The starting design is an 83-residue minibinder that lays its first strand and first helix against the bacterial sulfurtransferase TusA. All structures and outcomes here are computational predictions, with no assay behind them.

Target: MTDSSQIMLNPALLSDDAFCQDWGLFRSGEHNNLNINAQIEHYVDGKGLACPMPLLKLKMALKKTALGHAVYVTATDPNSKRDIAAFCQHAGYTLVQHTSITPSENTTDTIFHSIITKNC

Starting design: DKLELLLNVPLTEREVEQFLEQISDFFKDGDKNIRKIAKRAFKSLKKGGRQAVMIFKDDDGEEVLLILEREGDRDRVYLYEIQ

Computed backbone of the complex, before any changes:
């Protein structure tokens, strides 16, 4: 199937515990025909932030991101998932999204993962 | 000088309040009075103003223009970076 080993990471991200936890959840999920041939250069931790803060953080990270590289964003507000999708559609950026649902004590932890490639 | 549009979203009153709280934390290395300035401007808008305009510095020292504009039962948030 599509091999996620084609997803390159900025080595500096490996020292970020929040990144490593979120990325682990992304990697453990089932992904249909993922063909992300881009380096994840920046990570945006938008968990616990309300719309539109995760989108703002994404846009600021994209300004610092090289053409052809990607930003990885995590969020917990469902409105941010939709905002990011609408932004990417309007901008023409490639978007991959995944939702991880992890049972926890009497609740579930839902994280929305987005990988945005600055392809224009 | 150029303006780069970062946000253009309509928010309810509660969503604006939450956004202003979070934006001050997001730019914590920029202007330290963002929260106070933003709340004062928001009060002016709620008292019948049609628009509130604020300029502050982000963490990189760049100027950011925040505009809150009355749009029916919501406030439209424009955020620009000045280059």
């Amino acid at each position: 199937m599509t091999d996620s080993s084609q997803i390159m990471l900025n080595p500096a991200l490996l020292s970020d515990d929040a990144f490593c936890q979120d990325w682990g959840l992304f990697r453990s999920g089932e992904h249909n025909n993922l063909n992300i041939n881009a380096q994840i250069e920046h990570y945006v931790d938008g968990k616990g932030l309300a719309c539109p803060m995760p989108l703002l953080k994404l846009k600021m990270a994209l300004k610092k991101t090289a053409l052809g590289h990607a930003v990885y964003v995590t969020a917990t507000d469902p409105n941010s998932k939709r905002d990011i999708a609408a932004f990417c559609q309007h901008a023409g950026y490639t978007l991959v999204q995944h939702t991880s649902i992890t049972p926890s004590e009497n609740t579930t932890d839902t994280i929305f993962h987005s990988i945005i490639t600055k392809n224009c | 000088d150029k303006l780069e549009l970062l946000l253009n979203v309509p928010l309810t009153e509660r969503e604006v309040e939450q956004f202003l709280e979070q934006i001050s934390d997001f730019f914590k290395d920029g202007d330290k009075n963002i929260r106070k300035i933003a709340k004062r401007a928001f009060k002016s808008l709620k008292k019948g103003g049609r628009q509130a305009v604020m300029i502050f510095k982000d963490d990189d020292g760049e100027e950011v223009l925040l505009i809150l504009e009355r749009e029916g039962d919501r406030d439209r948030v424009y955020l620009y970076e000045i280059q």

On the binder's first strand, Leu6, Leu7, Val9 and Leu11 cover a nonpolar patch formed by TusA's Pro52, Leu55, Leu56 and Met60. The helix adds Phe19 and Phe26, both against target Met53. At the edge, binder Glu4 and Glu81 form salt bridges with target Lys63, and binder Asp60 with target Lys64. Each step mutates the best binder so far, the incumbent.

Step 1 makes Phe19Met and Asp60Gln, and the predicted binding outlook is negative. Methionine keeps the ring's contact with TusA's Pro52 but loses its Met53, while uncharged glutamine gives up the salt bridge to target Lys64. The pose also shifts. Either loss could be responsible.

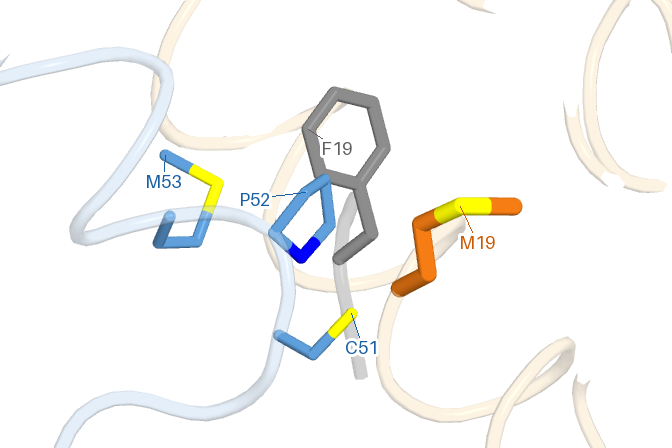
Phe19Met beside target Cys51, Pro52 and Met53, with the old side chain gray, the new one orange and target residues blue. In every panel, a dashed line is a polar contact in that particular model; the text goes by what most predictions agree on, which may be fewer bonds.

Step 2 pairs Leu7Thr with Phe19Val, and the modelled effect on binding is strongly detrimental. The original side chains together cover TusA's Pro52, Met53, Leu55 and Leu56; the variant cannot be placed reliably. Smaller replacements plausibly bury too little of this patch, though their effects cannot be separated.

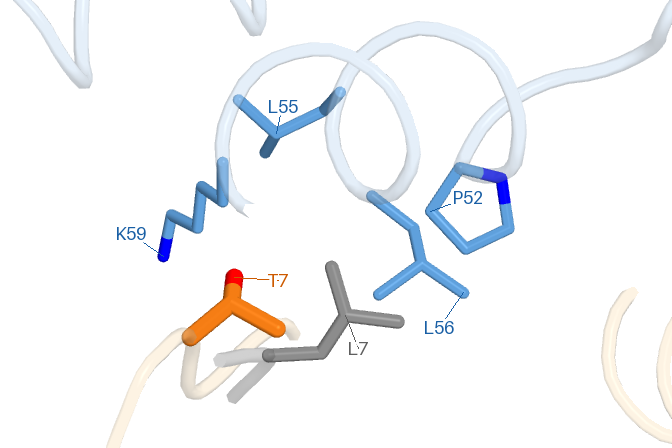
Leu7Thr, laid onto the earlier pose, with target Pro52, Leu55, Leu56 and Lys59.

After Asp60Trp and Glu81Ala in step 3, predicted binding moves sharply downward. The acids that paired with TusA's Lys64 and Lys63 both become nonpolar, and no dependable complex emerges. This suggests that the lysine-rich edge needs negative partners.

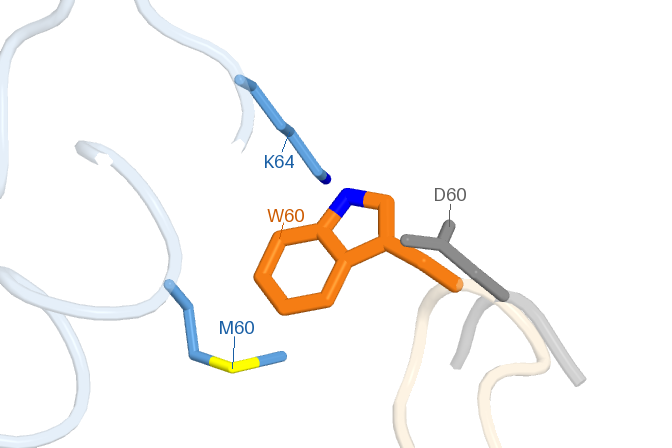
Asp60Trp, laid onto the earlier pose, with target Met60 and Lys64.

For step 4, Leu6Val with Glu81Asp, the computed outlook is strongly negative. In the incumbent, Leu6 rests against TusA's Leu56 and Met60, and Glu81 reaches target Lys63. Each replacement keeps its chemistry but loses a carbon, so reach may matter, although the variant's placement is too uncertain to show where.

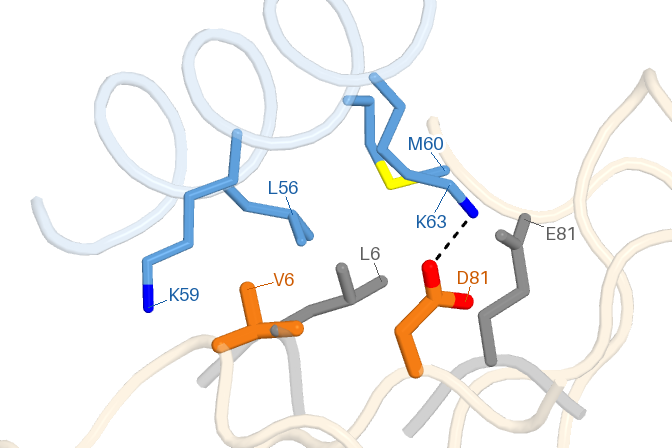
Leu6Val and Glu81Asp with target Leu56, Lys59, Met60 and Lys63.

Step 5 brings Gln18Trp and Gln83Glu, with a severely detrimental predicted effect. Binder Gln18 lies against target Ala50, while binder Gln83 only grazes target Lys63. A bulky indole may fit poorly beside the target's loop, but without a credible pose this is conjecture.

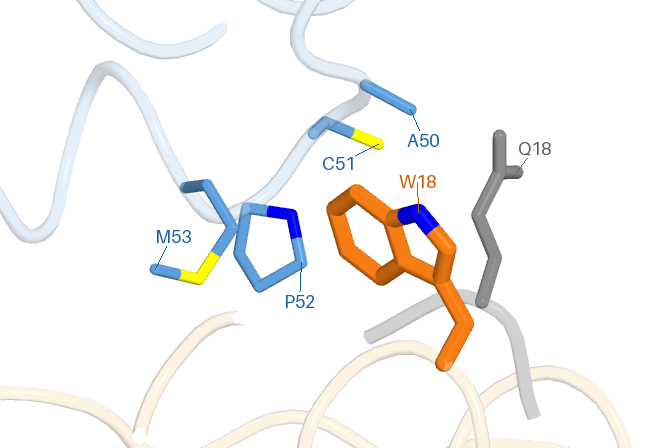
Gln18Trp with target Ala50, Cys51, Pro52 and Met53.

With Phe26Tyr and Leu79Lys in step 6, expected binding falls steeply. Both original residues touch TusA's Leu56, and the ring also meets its Met53, Lys57 and Met60. The variant finds no convincing arrangement, perhaps because burying a hydroxyl or a charge among nonpolar groups strips away water without compensation.

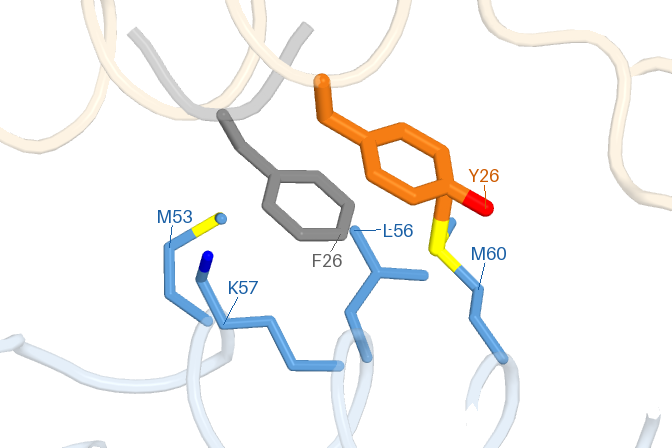
Phe26Tyr with target Met53, Leu56, Lys57 and Met60.

Step 7 combines Val9Pro and Ile23Ala, and the modelled outlook is very unfavorable. Binder Val9 sits on target Pro52, and binder Ile23 skims target Met53; their replacements cannot be located with confidence. Proline removes a backbone hydrogen-bond donor and may distort the strand, while alanine may leave a cavity.

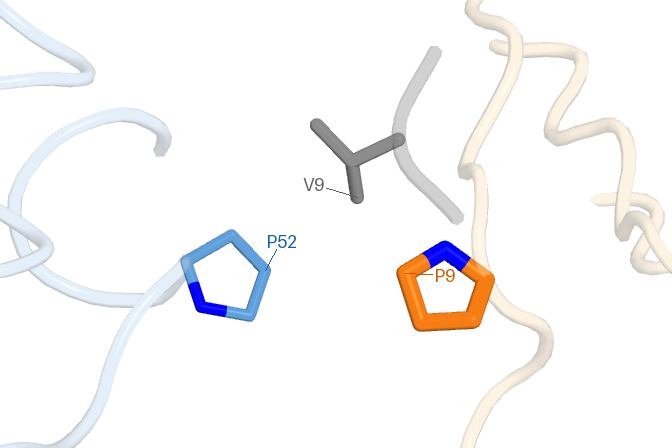
Val9Pro, laid onto the earlier pose, with target Pro52.

Step 8 makes Leu79Val, and the predicted effect on binding is strongly favorable. Shortening this fourth-strand side chain nearly removes its own contact with TusA's Leu56. However, binder Phe19 now reaches that leucine in place of Phe26, binder Ile23 settles against target Met53, and binder Leu6 trades target Met60 for Lys59. The smaller residue seems to let its neighbors seat better. This variant becomes the incumbent.

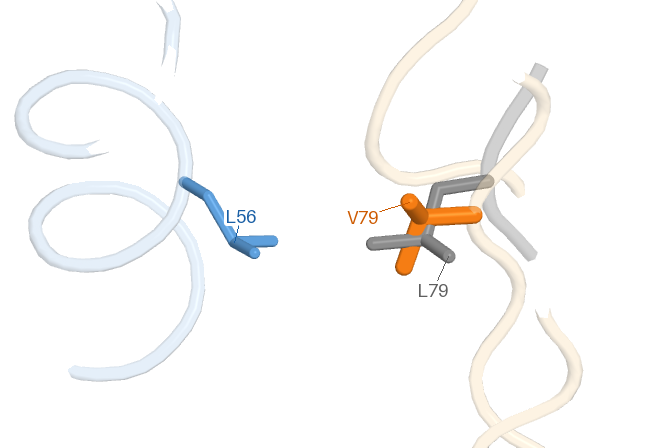
Leu79Val with target Leu56.

After Glu4Arg, Leu6Val and Ile23Leu in step 9, computed binding drops far below the incumbent's. Arginine forfeits the salt bridge to TusA's Lys63. Valine keeps the backbone hydrogen bond to target Lys59 but exchanges target Leu56 for Met60, and leucine largely withdraws from target Met53. Lost charge pairing and looser packing could both contribute.

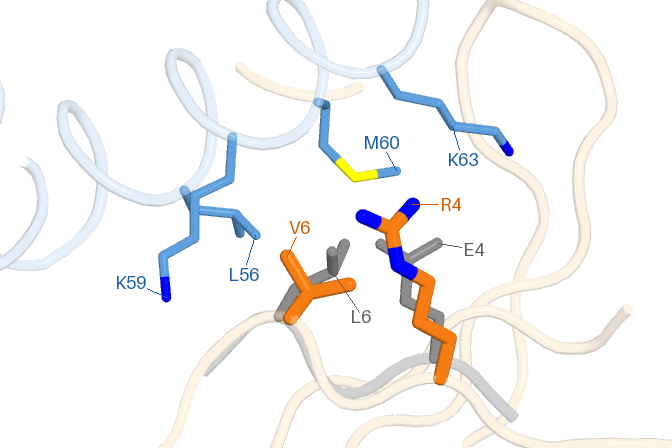
Leu6Val and Glu4Arg with target Leu56, Lys59, Met60 and Lys63.

Step 10 introduces Leu5Phe, Leu7Ser and Val64Met, and the predicted outlook is positive. The pose shifts, and phenylalanine meets TusA's His90, where leucine had no lasting partner. Serine gives up target Leu55 and Leu56 but hydrogen-bonds to target Asp83, a natural acceptor for a hydroxyl. Methionine just brushes target Leu56 and Met60. The gains appear to outweigh the losses, which include the backbone bond to target Lys59, and all three mutations carry forward.

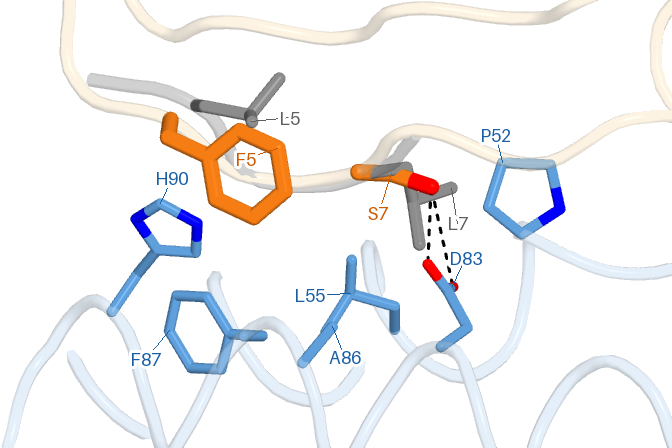
Leu7Ser and Leu5Phe, with the old binder laid onto the new pose, near target Pro52, Asp83, Phe87 and His90.

In step 11, Leu6Val and Tyr78Gln have a favorable modelled effect. Position 6 stays against TusA's Lys59 and swaps its Phe87 for Leu55, while binder Phe26 and Phe27 gain target Leu56. Position 78 has no stable target contact before or after. Valine featured in two losing variants, so it may suit the shifted pose, or its companion mutations may decide these outcomes. Both mutations join the incumbent.

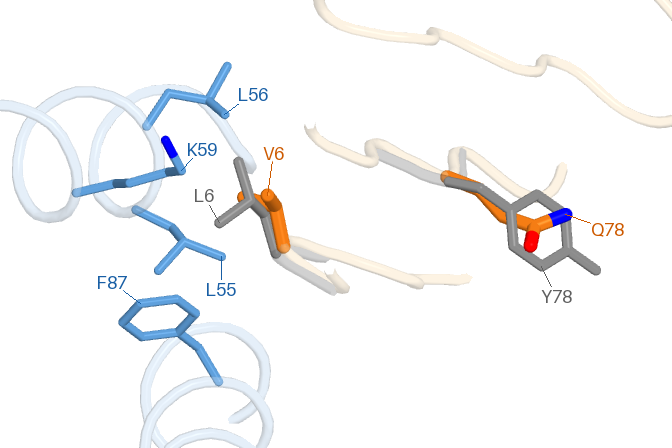
Leu6Val and Tyr78Gln with target Leu55, Leu56, Lys59 and Phe87.

With Glu15Ser, Ser44Glu and Phe56Val in step 12, predicted binding moves far downward. Serine at 15 relieves a like-charge approach to TusA's Asp77 but sacrifices a hydrogen bond to its Asn79, and binder Phe19 loses target Met53. Positions 44 and 56 hold no steady contact with TusA in either form, so any harm there is presumably indirect, perhaps through the binder's fold.

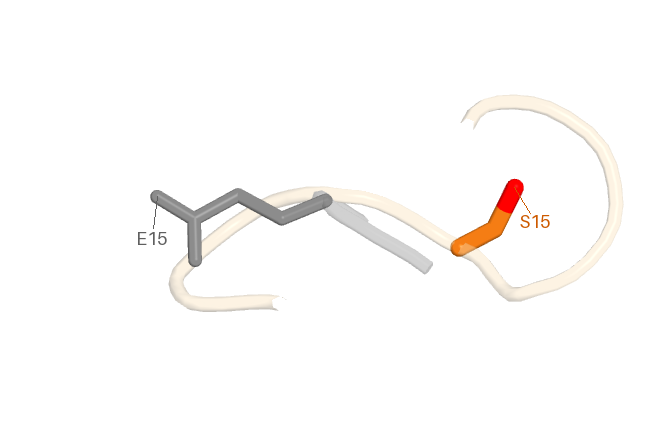
Glu15Ser, with the old binder laid onto the new pose and no target residue near enough to draw.

Step 13 makes Glu4Arg, Gln18Arg and Glu62Asp, and the computed outlook is neutral. Position 4 is by now disengaged, and position 18 only skims target Ala50 with either side chain. Binder Asp62 gains a salt bridge to TusA's Lys63 as binder Glu81 loses one, possibly an even trade. The incumbent stays.

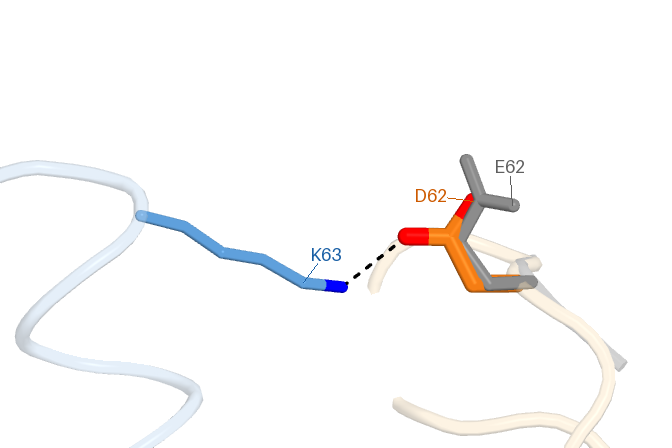
Glu62Asp with target Lys63.

In step 14, Leu11Ile and Gln18Arg have an essentially neutral predicted effect. Leucine lies against TusA's Cys51 and Asn79, whereas isoleucine hardly reaches the cysteine, and arginine merely grazes the target loop around Ala50. New contacts, including binder Pro10 on target Asn79, may compensate. Neither mutation is kept.

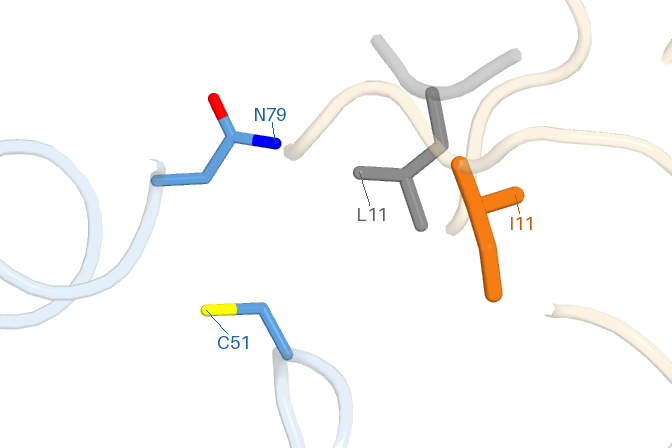
Leu11Ile with target Cys51 and Asn79.

After Glu15Ser, Glu62Asp and Glu81Asp in step 15, modelled binding declines sharply. No trustworthy pose remains. In the incumbent, Glu81 bridges TusA's Lys59 and Lys63, and Glu15 bonds to target Asn79. Since Glu62Asp is tolerated in step 13, suspicion falls on the other two, though neither is tested alone.

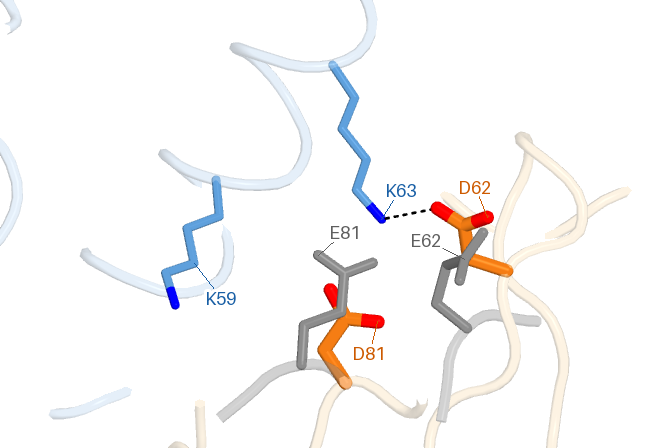
Glu81Asp and Glu62Asp with target Lys59 and Lys63.

Step 16 makes Glu4Arg alone, and the predicted outlook is neutral. The glutamate has no regular partner, and arginine only brushes TusA's Tyr93. Binder Glu81 loses its bridge to target Lys63, while binder Met64 gains contact with target Lys59. Charge at position 4 seems unimportant in this pose, and the incumbent stands.

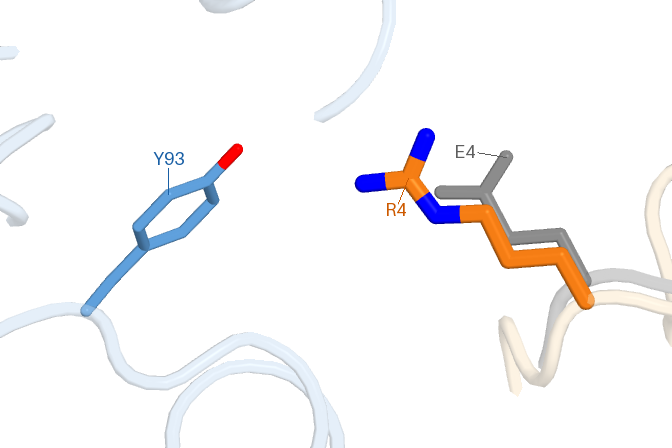
Glu4Arg with target Tyr93.

The best design is the one from step 11, carrying Leu5Phe, Leu6Val, Leu7Ser, Val64Met, Tyr78Gln and Leu79Val. It is predicted to bind far better than the start, with a confidently modelled interface.

Final design: DKLEFVSNVPLTEREVEQFLEQISDFFKDGDKNIRKIAKRAFKSLKKGGRQAVMIFKDDDGEEMLLILEREGDRDRVQVYEIQ

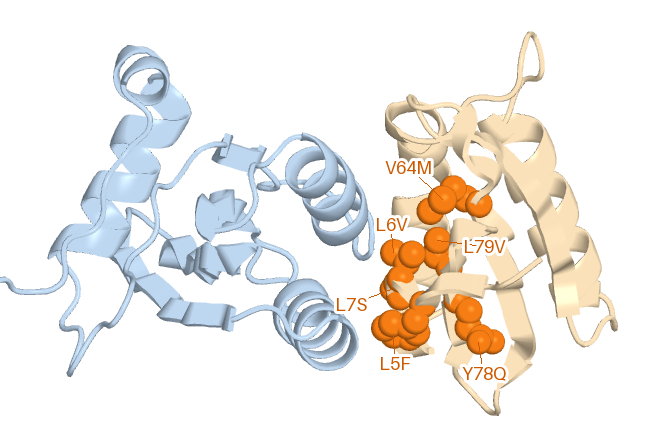
The whole final complex, with TusA pale blue, the binder pale orange and side chains that differ from the start as orange spheres.

The predictions favor a nonpolar center, with binder Phe19, Phe26 and Phe27 over TusA's Pro52, Met53, Leu56 and Met60. They also favor a compact valine at binder position 79, the only gain traced to a single mutation. Along the first strand, the preferred combination has an aromatic ring at 5 for target His90, a small nonpolar group at 6 for target Leu55, a hydroxyl at 7 for target Asp83, and aliphatic residues at 9 and 11 for target Cys51.

Around this center, they favor hydrogen bonds from binder Glu15 to target Asn79 and from binder Gln22 to the backbone of target Gly48 and Ala50. Acids at binder positions 58, 60 and 81 answer TusA's Lys63, with the longer glutamate at 81 also reaching its Lys59. Binder positions 4 and 18 tolerate arginine in the final pose. The changes to avoid, each seen only alongside other mutations, are removing the ring at 19, adding polarity at 26 or charge at 79, placing proline at 9 or tryptophan at 18, removing the acids at 15, 60 or 81, and shortening Glu81.